Mutations in a nanobody designed against a BlaI/MecI/CopY family regulator

The target was a BlaI/MecI/CopY family transcriptional regulator from Eubacteriales, possibly a single domain of the full protein. The site lay mainly on its C-terminal helices and adjoining loops, where a hydrophobic surface is bordered by glutamates.

Target sequence: MERKKTRLNESEMKVMQIIWNAGHPITGQQVLGQITEQYKGSWHPRTIYPLMRKLSEKGMIRDVGSARVGKVYARQFLPAISRPEYMALRIMETLPEAELPQFLSYFSY

Starting nanobody: EVQLVESGGGLVQTGDSLRLSCAASGSTHSFTFQAWFRQAPGKQRELVARVILGSSPKYADFAKVRFTISRDTAKQTVYLQMSSLRPEDTAVYYCAVFVFGRAYWGQGTQVTVSS

Backbone model:
């Protein structure tokens, strides 16, 4: 019954919190390090990289190029959508439809 | 600034189809919310269809079978395909988008369905 694709699951949200808080382009390895430090759970490259690909496909993060990390190049990412904007979209998804025009008016000039 | 221009409205007969377009200019960023609303004379503006973050579209009950929202992100254009039109669909149709925390509305396109 519930809507999908716009709601992030728990792991996706934890990754987004790391990326939103980073304040700079961030690699998957950096996300893995920070998420492991900040959240309990079994975090592994096999988990993180698919999550980040999924977030990119959902339009939540964007690839901003590669950087050299040790012996290899790694892709770097930034948020494509700010945390406040994402929260506004979540509100719009749950509001009664009759209230959407009024909600949008608070964001219009 | 983002500007939205609706087109494709007009006078049609019951049972006809129309495709409305909403072309956006002034921004190169992806829209995170795209919607069509309509307002008939003497009525409040009501949702027809919306898409949030590329999710599956959500439709108002009256539109669920007969109308389809779609988009062309390369052209920054949102469409509303309307089929099996009825006189009750007569209204001004507006598109709305959300980008960078701002909501933008077009000026509307009139759809008139005669019996």
């Amino acid at each position: 019954m519930e809507r999908k694709k716009t709601r992030l699951n728990e792991s996706e949200m934890k990754v987004m919190q790391i990326i939103w808080n980073a304040g700079h382009p961030i690699t998957g390895q950096q996300v893995l390090g920070q998420i492991t430090e900040q959240y309990k759970g079994s975090w592994h490259p096999r988990t993180i990289y698919p999550l980040m690909r999924k977030l990119s496909e959902k339009g939540m993060i964007r690839d901003v190029g590669s950087a050299r990390v040790g012996k290899v190049y790694a892709r770097q990412f930034l948020p494509a959508i700010s945390r406040p904007e994402y929260m506004a979209l979540r509100i719009m998804e749950t509001l009664p439809e009759a209230e959407l025009p009024q909600f949008l008016s608070y964001f219009s000039y | 600034e983002v500007q939205l221009v609706e087109s494709g409205g007009g006078l049609v007969q019951t049972g006809d189809s129309l495709r409305l377009s909403c072309a956006a200019s002034g921004s190169t960023h992806s829209f995170t919310f795209q919607a069509w609303f309509r307002q008939a004379p003497g009525k409040q503006r009501e949702l027809v269809a919306r898409v949030i973050l590329g999710s599956s579209p959500k439709y108002a009950d009256f539109a669920k079978v007969r109308f389809t929202i779609s988009r062309d992100t390369a052209k920054q254009t949102v469409y509303l395909q309307m089929s099996s039109l009825r006189p009750e669909d007569t209204a001004v149709y507006y598109c709305a988008v959300f980008v960078f925390g701002r909501a933008y509305w077009g000026q509307g396109t009139q759809v008139t369905v005669s019996s």

None of these nanobodies was made or assayed; all structures and outcomes were computed. Residues are numbered sequentially along each chain, without an antibody numbering scheme.

In the starting model, the nanobody used all three CDR loops, and its framework residues F37, L47 and W105 covered target E97, L100, P101 and L104. Each trial mutated the best design so far and was compared with it.

1. T32D, F100H and R102D together ranked far worse and were discarded. Binder T32 had hydrogen-bonded to target E85 and rested against I81 and L89, binder F100 had grazed E85, and binder R102 had bonded to target Y109. The variant could not be placed reliably. An aspartate beside E85 may have been repelled, although no mutation was tried alone.

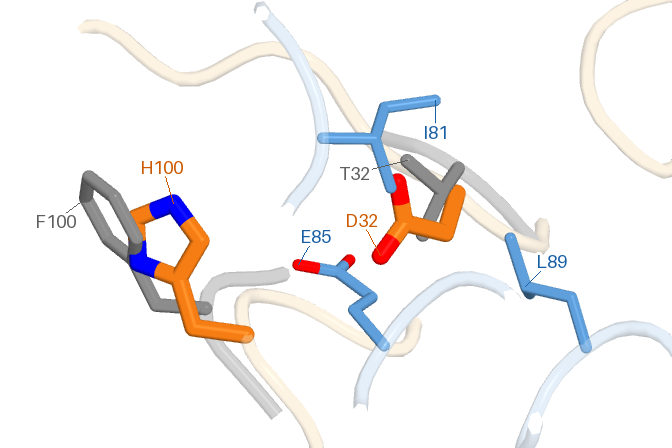
T32D and F100H near target I81, E85 and L89, with old side chains gray, new ones orange and target residues blue. Each close-up shows one of several predicted models, with close polar atoms joined by dashes; the description keeps to bonds found in a majority of the models.

2. F33D, in CDR1, was expected to hurt greatly and was dropped. The phenylalanine had lain against target M92 and L104, and no dependable complex emerged without it. Burying a carboxylate among these nonpolar side chains would probably cost it its hydration with nothing in return.

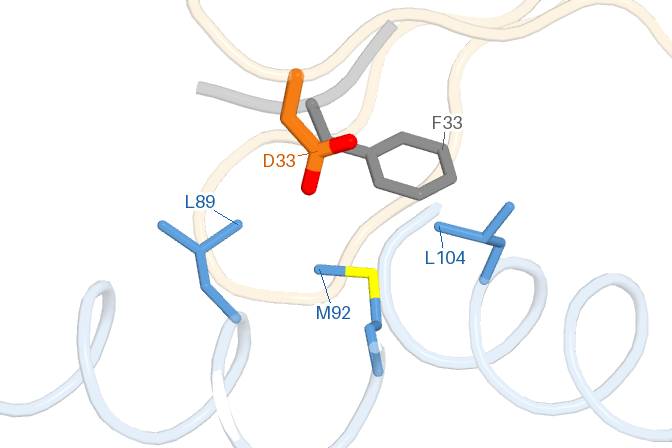
F33D beside target L89, M92 and L104.

3. A103H, in CDR3, was far inferior by the score and was not kept. The alanine had touched target L104 and F107 while its backbone hydrogen-bonded to that of F107. The variant had no trustworthy placement, perhaps because a rigid ring did not fit where the two backbones met.

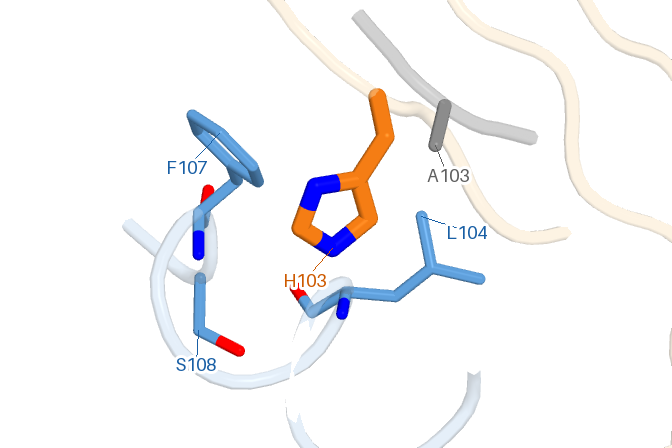
A103H with target L104, F107 and S108.

4. F98R, also in CDR3, ranked far worse, leaving the starting design in place. The ring had contacted target E85, A88, M92 and F107, whereas the arginine variant's position was uncertain. Arginine can pair with glutamate, but this largely nonpolar patch probably suited a charge poorly.

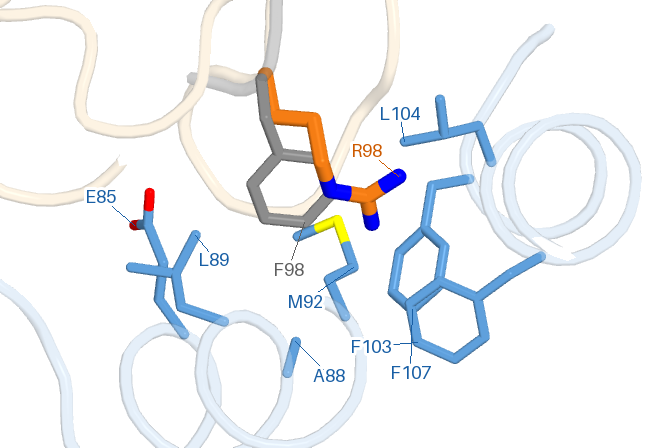
F98R among target E85, A88, L89, M92 and F107.

5. The combination of F33L, L53V, F100Y and R102N was far inferior by the score and was rejected. Binder F33 had covered target M92 and L104, binder L53 had met target T6, I81 and L89, and binder R102 had engaged target Y109. No reliable complex was predicted. Smaller side chains at 33 and 53 may have left gaps, but the individual effects could not be separated.

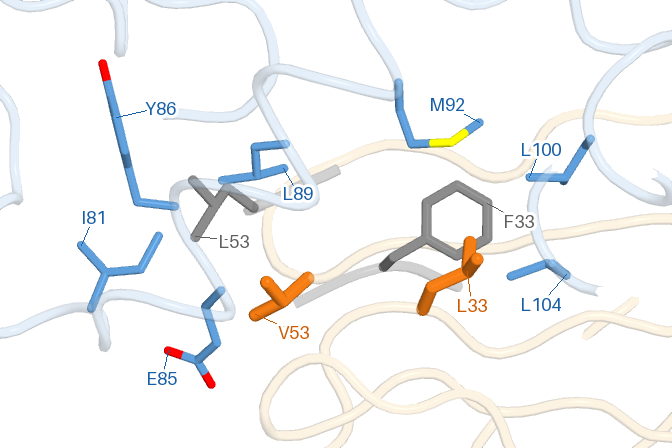
L53V and F33L near target I81, L89, M92 and L104.

6. F100Q ranked better and became the best design so far. Both side chains at this CDR3 position only brushed target E85, so the local contacts did not explain the gain. Nearby, binder F98 added packing against target L89 and L104, suggesting a closer fit of the loop.

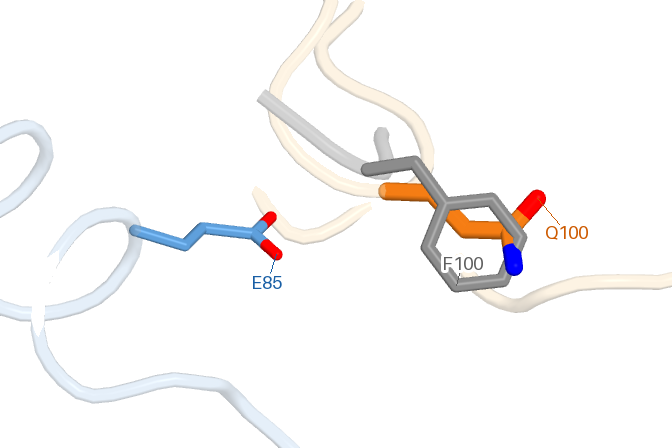
F100Q beside target E85.

7. G54N, in CDR2, left the ranking about the same and was not adopted. The glycine had scarcely reached target K4; the asparagine hydrogen-bonded to the backbone of target E57 and leaned on target K58. Binder S56 gained a backbone bond with target K4, but binder T32 lost target I81, possibly offsetting the additions.

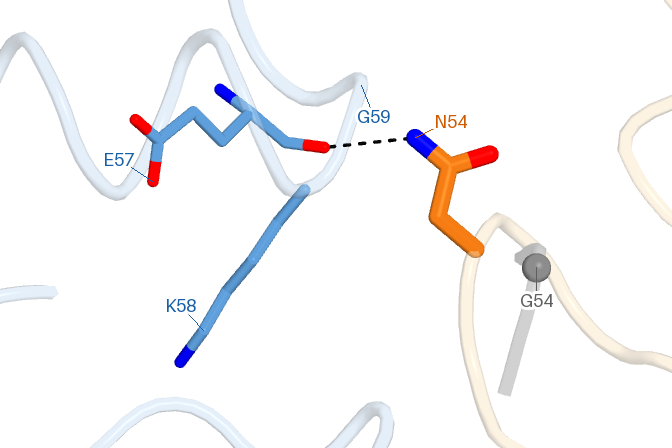
G54N with target E57, K58 and G59.

8. I52M, in CDR2, was expected to hurt and was set aside. Isoleucine had touched target T6, L89, M92 and E93, of which methionine retained L89 and E93. Binder L53 and F98 both lost target L89, and the salt bridge from binder K58 to target E97 disappeared. New contacts from binder R50 and G54 apparently did not compensate.

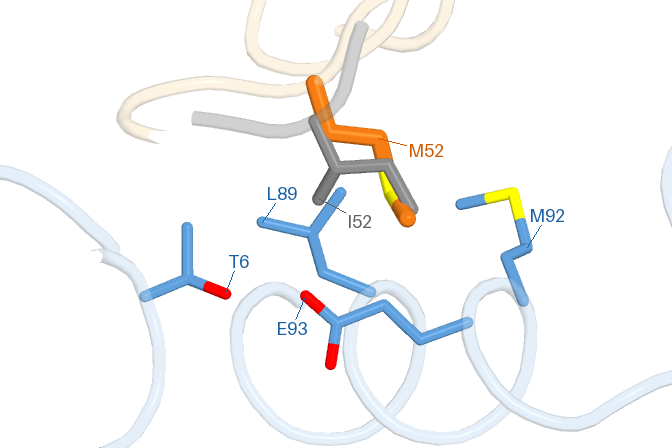
I52M among target T6, L89, M92 and E93.

9. I52M, G54N and G101L together were superior by the score, and all were carried forward. Binder G101 had offered only a backbone hydrogen bond to target E85, whereas leucine lay against target P84, E85 and F107. Binder M52 now touched target T6, M92 and E93, and binder N54 again reached target E57 and K58. Since neither CDR2 mutation had helped alone, the leucine's added packing was the likeliest cause, although the mutations may have depended on one another.

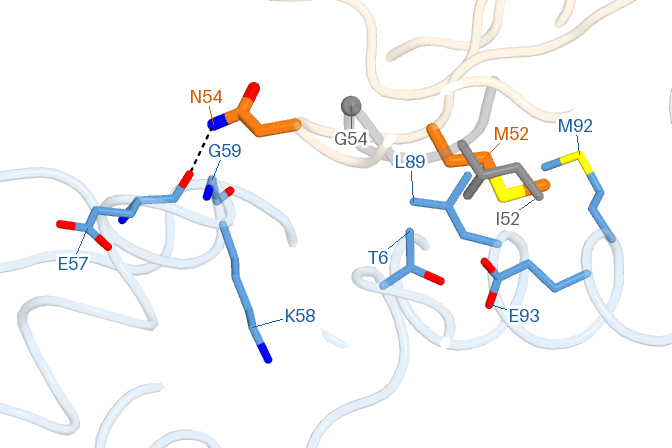
I52M and G54N near target T6, E57, K58, M92 and E93.

10. With R50G, S55K and L101M, the design ranked far worse and was discarded. Binder R50 had hydrogen-bonded to the backbone of target M92, binder S55 had touched target K5, and binder L101 had covered target P84, E85 and F107. The new contacts were too uncertain to read. A lysine near the target's basic N-terminus was one possible cause, and a loop loosened by glycine another.

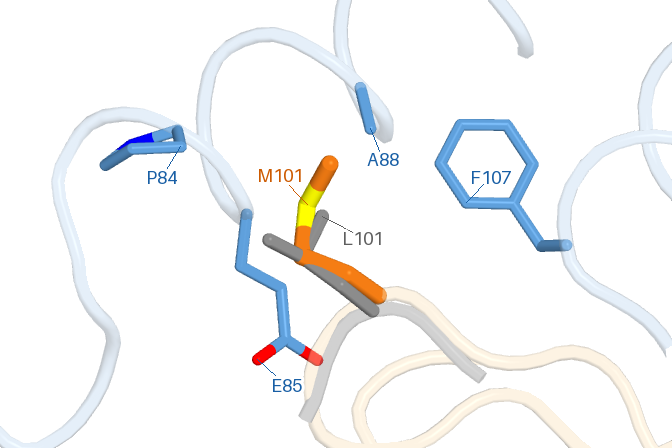
L101M beside target P84, E85, A88 and F107.

11. T32S was expected to help and was retained. Serine preserved the hydrogen bond to target E85 and the packing against E85 and L89, but no longer reached I81. Binder R50 also lost its bond to target M92. These losses did not explain the improvement, though they suggested that threonine's methyl group was dispensable.

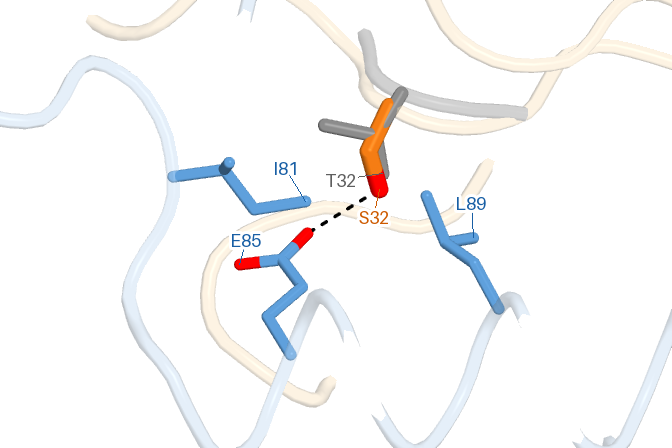
T32S with target I81, E85 and L89.

12. F31P, S56P, P57N and A103N jointly ranked better, giving a new best design so far. Binder N103 kept alanine's contacts with target L104 and F107 and added hydrogen bonds to target S108, so this position could accept a modest polar side chain. In CDR2, positions 56 and 57 gave up target R3 and K4, and N57 bonded to target K5. Binder L53 gained target I81 and R90, and binder N54 paired backbones with target K4 while losing its bond to target E57. Position 31 made no lasting contact before or after. The new hydrogen bonds plausibly contributed, but no single mutation could be credited.

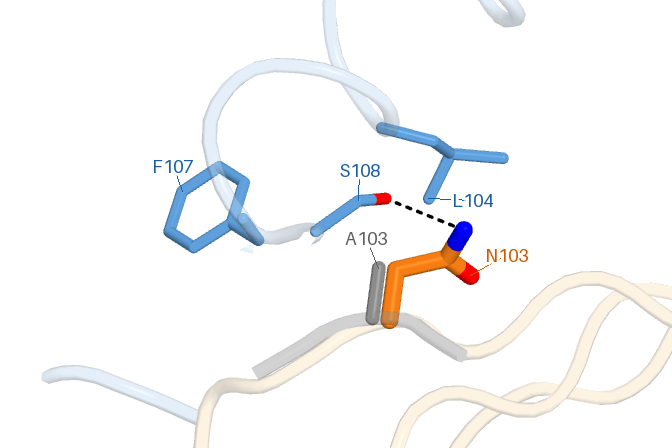
A103N beside target L104, F107 and S108.

13. P56E made no appreciable difference to the ranking, so proline stayed. Glutamate rested against target K5, which proline had only skimmed, and binder S55 gained a backbone bond with that lysine. No salt bridge appeared, and contacts along this probably flexible segment may have been worth little.

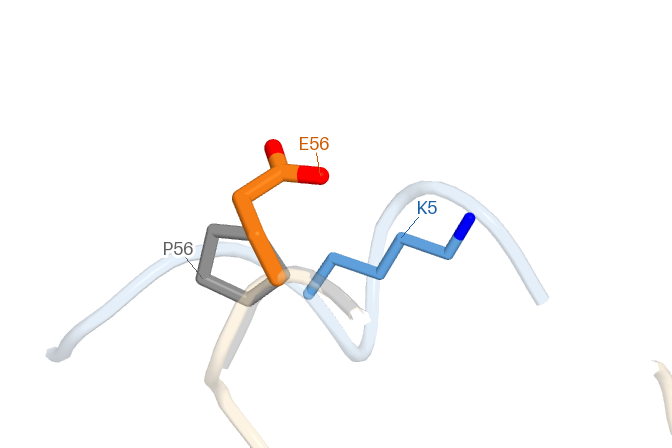
P56E next to target K5.

14. R50K, S55K, P56S and Y104Q were together expected to hurt severely, and none was kept. Binder S55 had hydrogen-bonded to target E93, while the other mutated residues had made marginal contact or none. The variant found no convincing position on the target. S55K had also appeared in trial 10, which cast suspicion on it without isolating it.

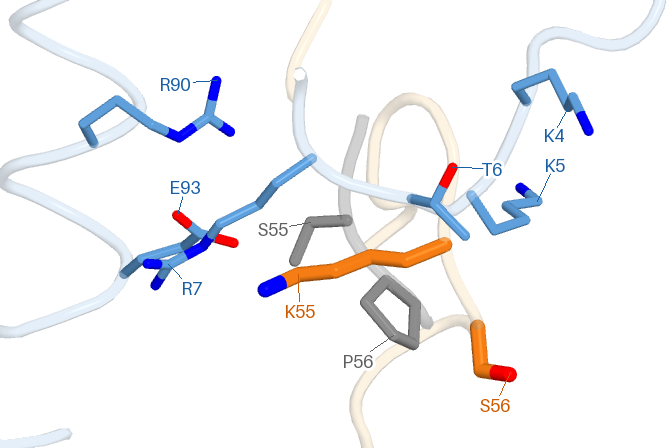
S55K and P56S near target K4, K5, R7, R90 and E93.

15. N54D was inferior by the score and was dropped. Asparagine had bonded to the backbones of target K4 and K58. Aspartate instead hydrogen-bonded to target R7 and Y86 and formed a salt bridge with target R90, while binder M52 lost target M92. The charge pair may have drawn the loop away from a better arrangement.

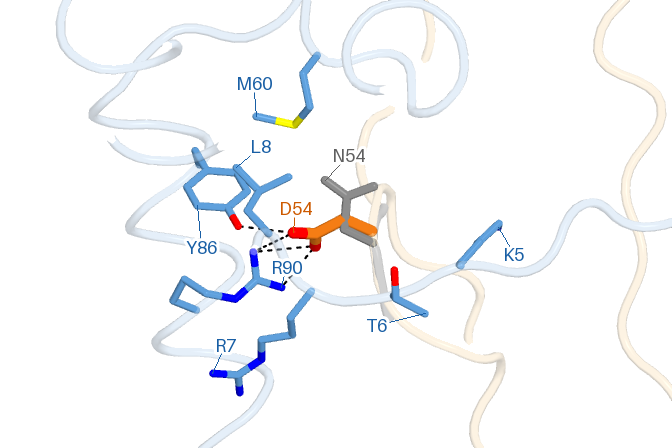
N54D with target R7, Y86 and R90.

16. S30P, S55G and P56S ranked far worse as a set and were rejected. None of the new residues held a steady contact, and the bond from binder S55 to target E93 was gone. Binder F33, M52 and L53 lost target L100, M92 and R90, respectively, despite gains elsewhere. Adding glycine and removing proline may have made CDR2 too flexible, though S30P could not be excluded.

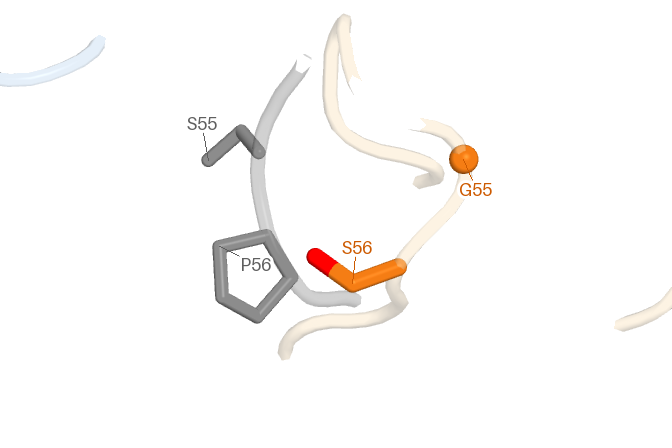
S55G and P56S in the binder, with no target residues drawn.

17. S55H ranked worse, and serine was retained. Histidine still hydrogen-bonded to target E93 and also pressed against it. However, binder M52 lost its packing with target M92, and binder L53 and N54 lost their backbone bonds to target R90 and K4. The larger side chain probably displaced its neighbours.

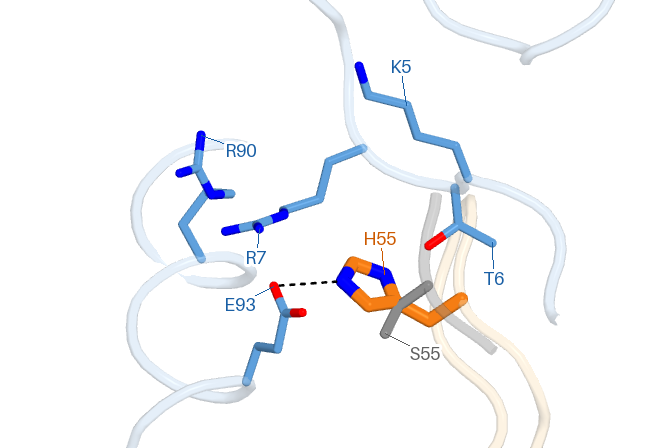
S55H near target K5, R90 and E93.

The best design overall came from trial 12 and ranked far better than the start, with a confidently predicted interface. It carried F31P, T32S, I52M, G54N, S56P, P57N, F100Q, G101L and A103N.

Final nanobody: EVQLVESGGGLVQTGDSLRLSCAASGSTHSPSFQAWFRQAPGKQRELVARVMLNSPNKYADFAKVRFTISRDTAKQTVYLQMSSLRPEDTAVYYCAVFVQLRNYWGQGTQVTVSS

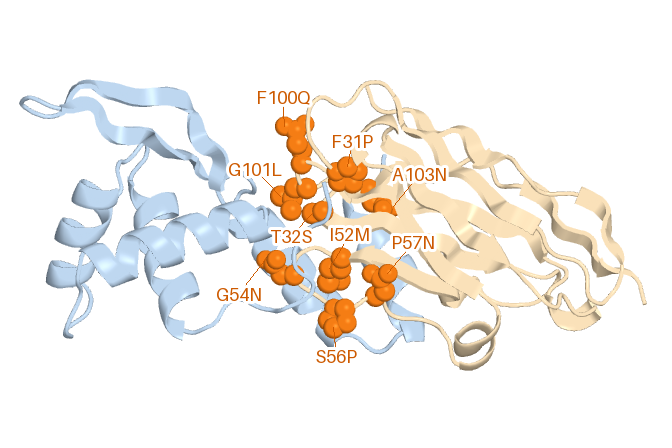
The final complex, with the target pale blue, the binder pale orange and side chains that differ from the start as orange spheres.

The predictions favored a hydrophobic centre over target L89, M92, L100, L104 and F107. The binder supplied it with aromatic F33 and F98, nonpolar M52, L53 and L101, and framework F37, L47 and W105, although the framework was never varied and M52 succeeded only in combination. At the rim, the favored design used mostly compact polar residues: S32 for target E85, S55 for target E93, N54 for the target backbone and N103 for target S108. It also paired binder K58 with target E97, and glutamine outranked phenylalanine at binder position 100.

The predictions argued against charges at binder positions 33 and 98, histidine at 55 or 103, and aspartate at 54. Less certainly, they disfavored lysine or glycine at 55. An extra polar contact at the rim was generally not expected to help when it cost packing against target L89 or M92.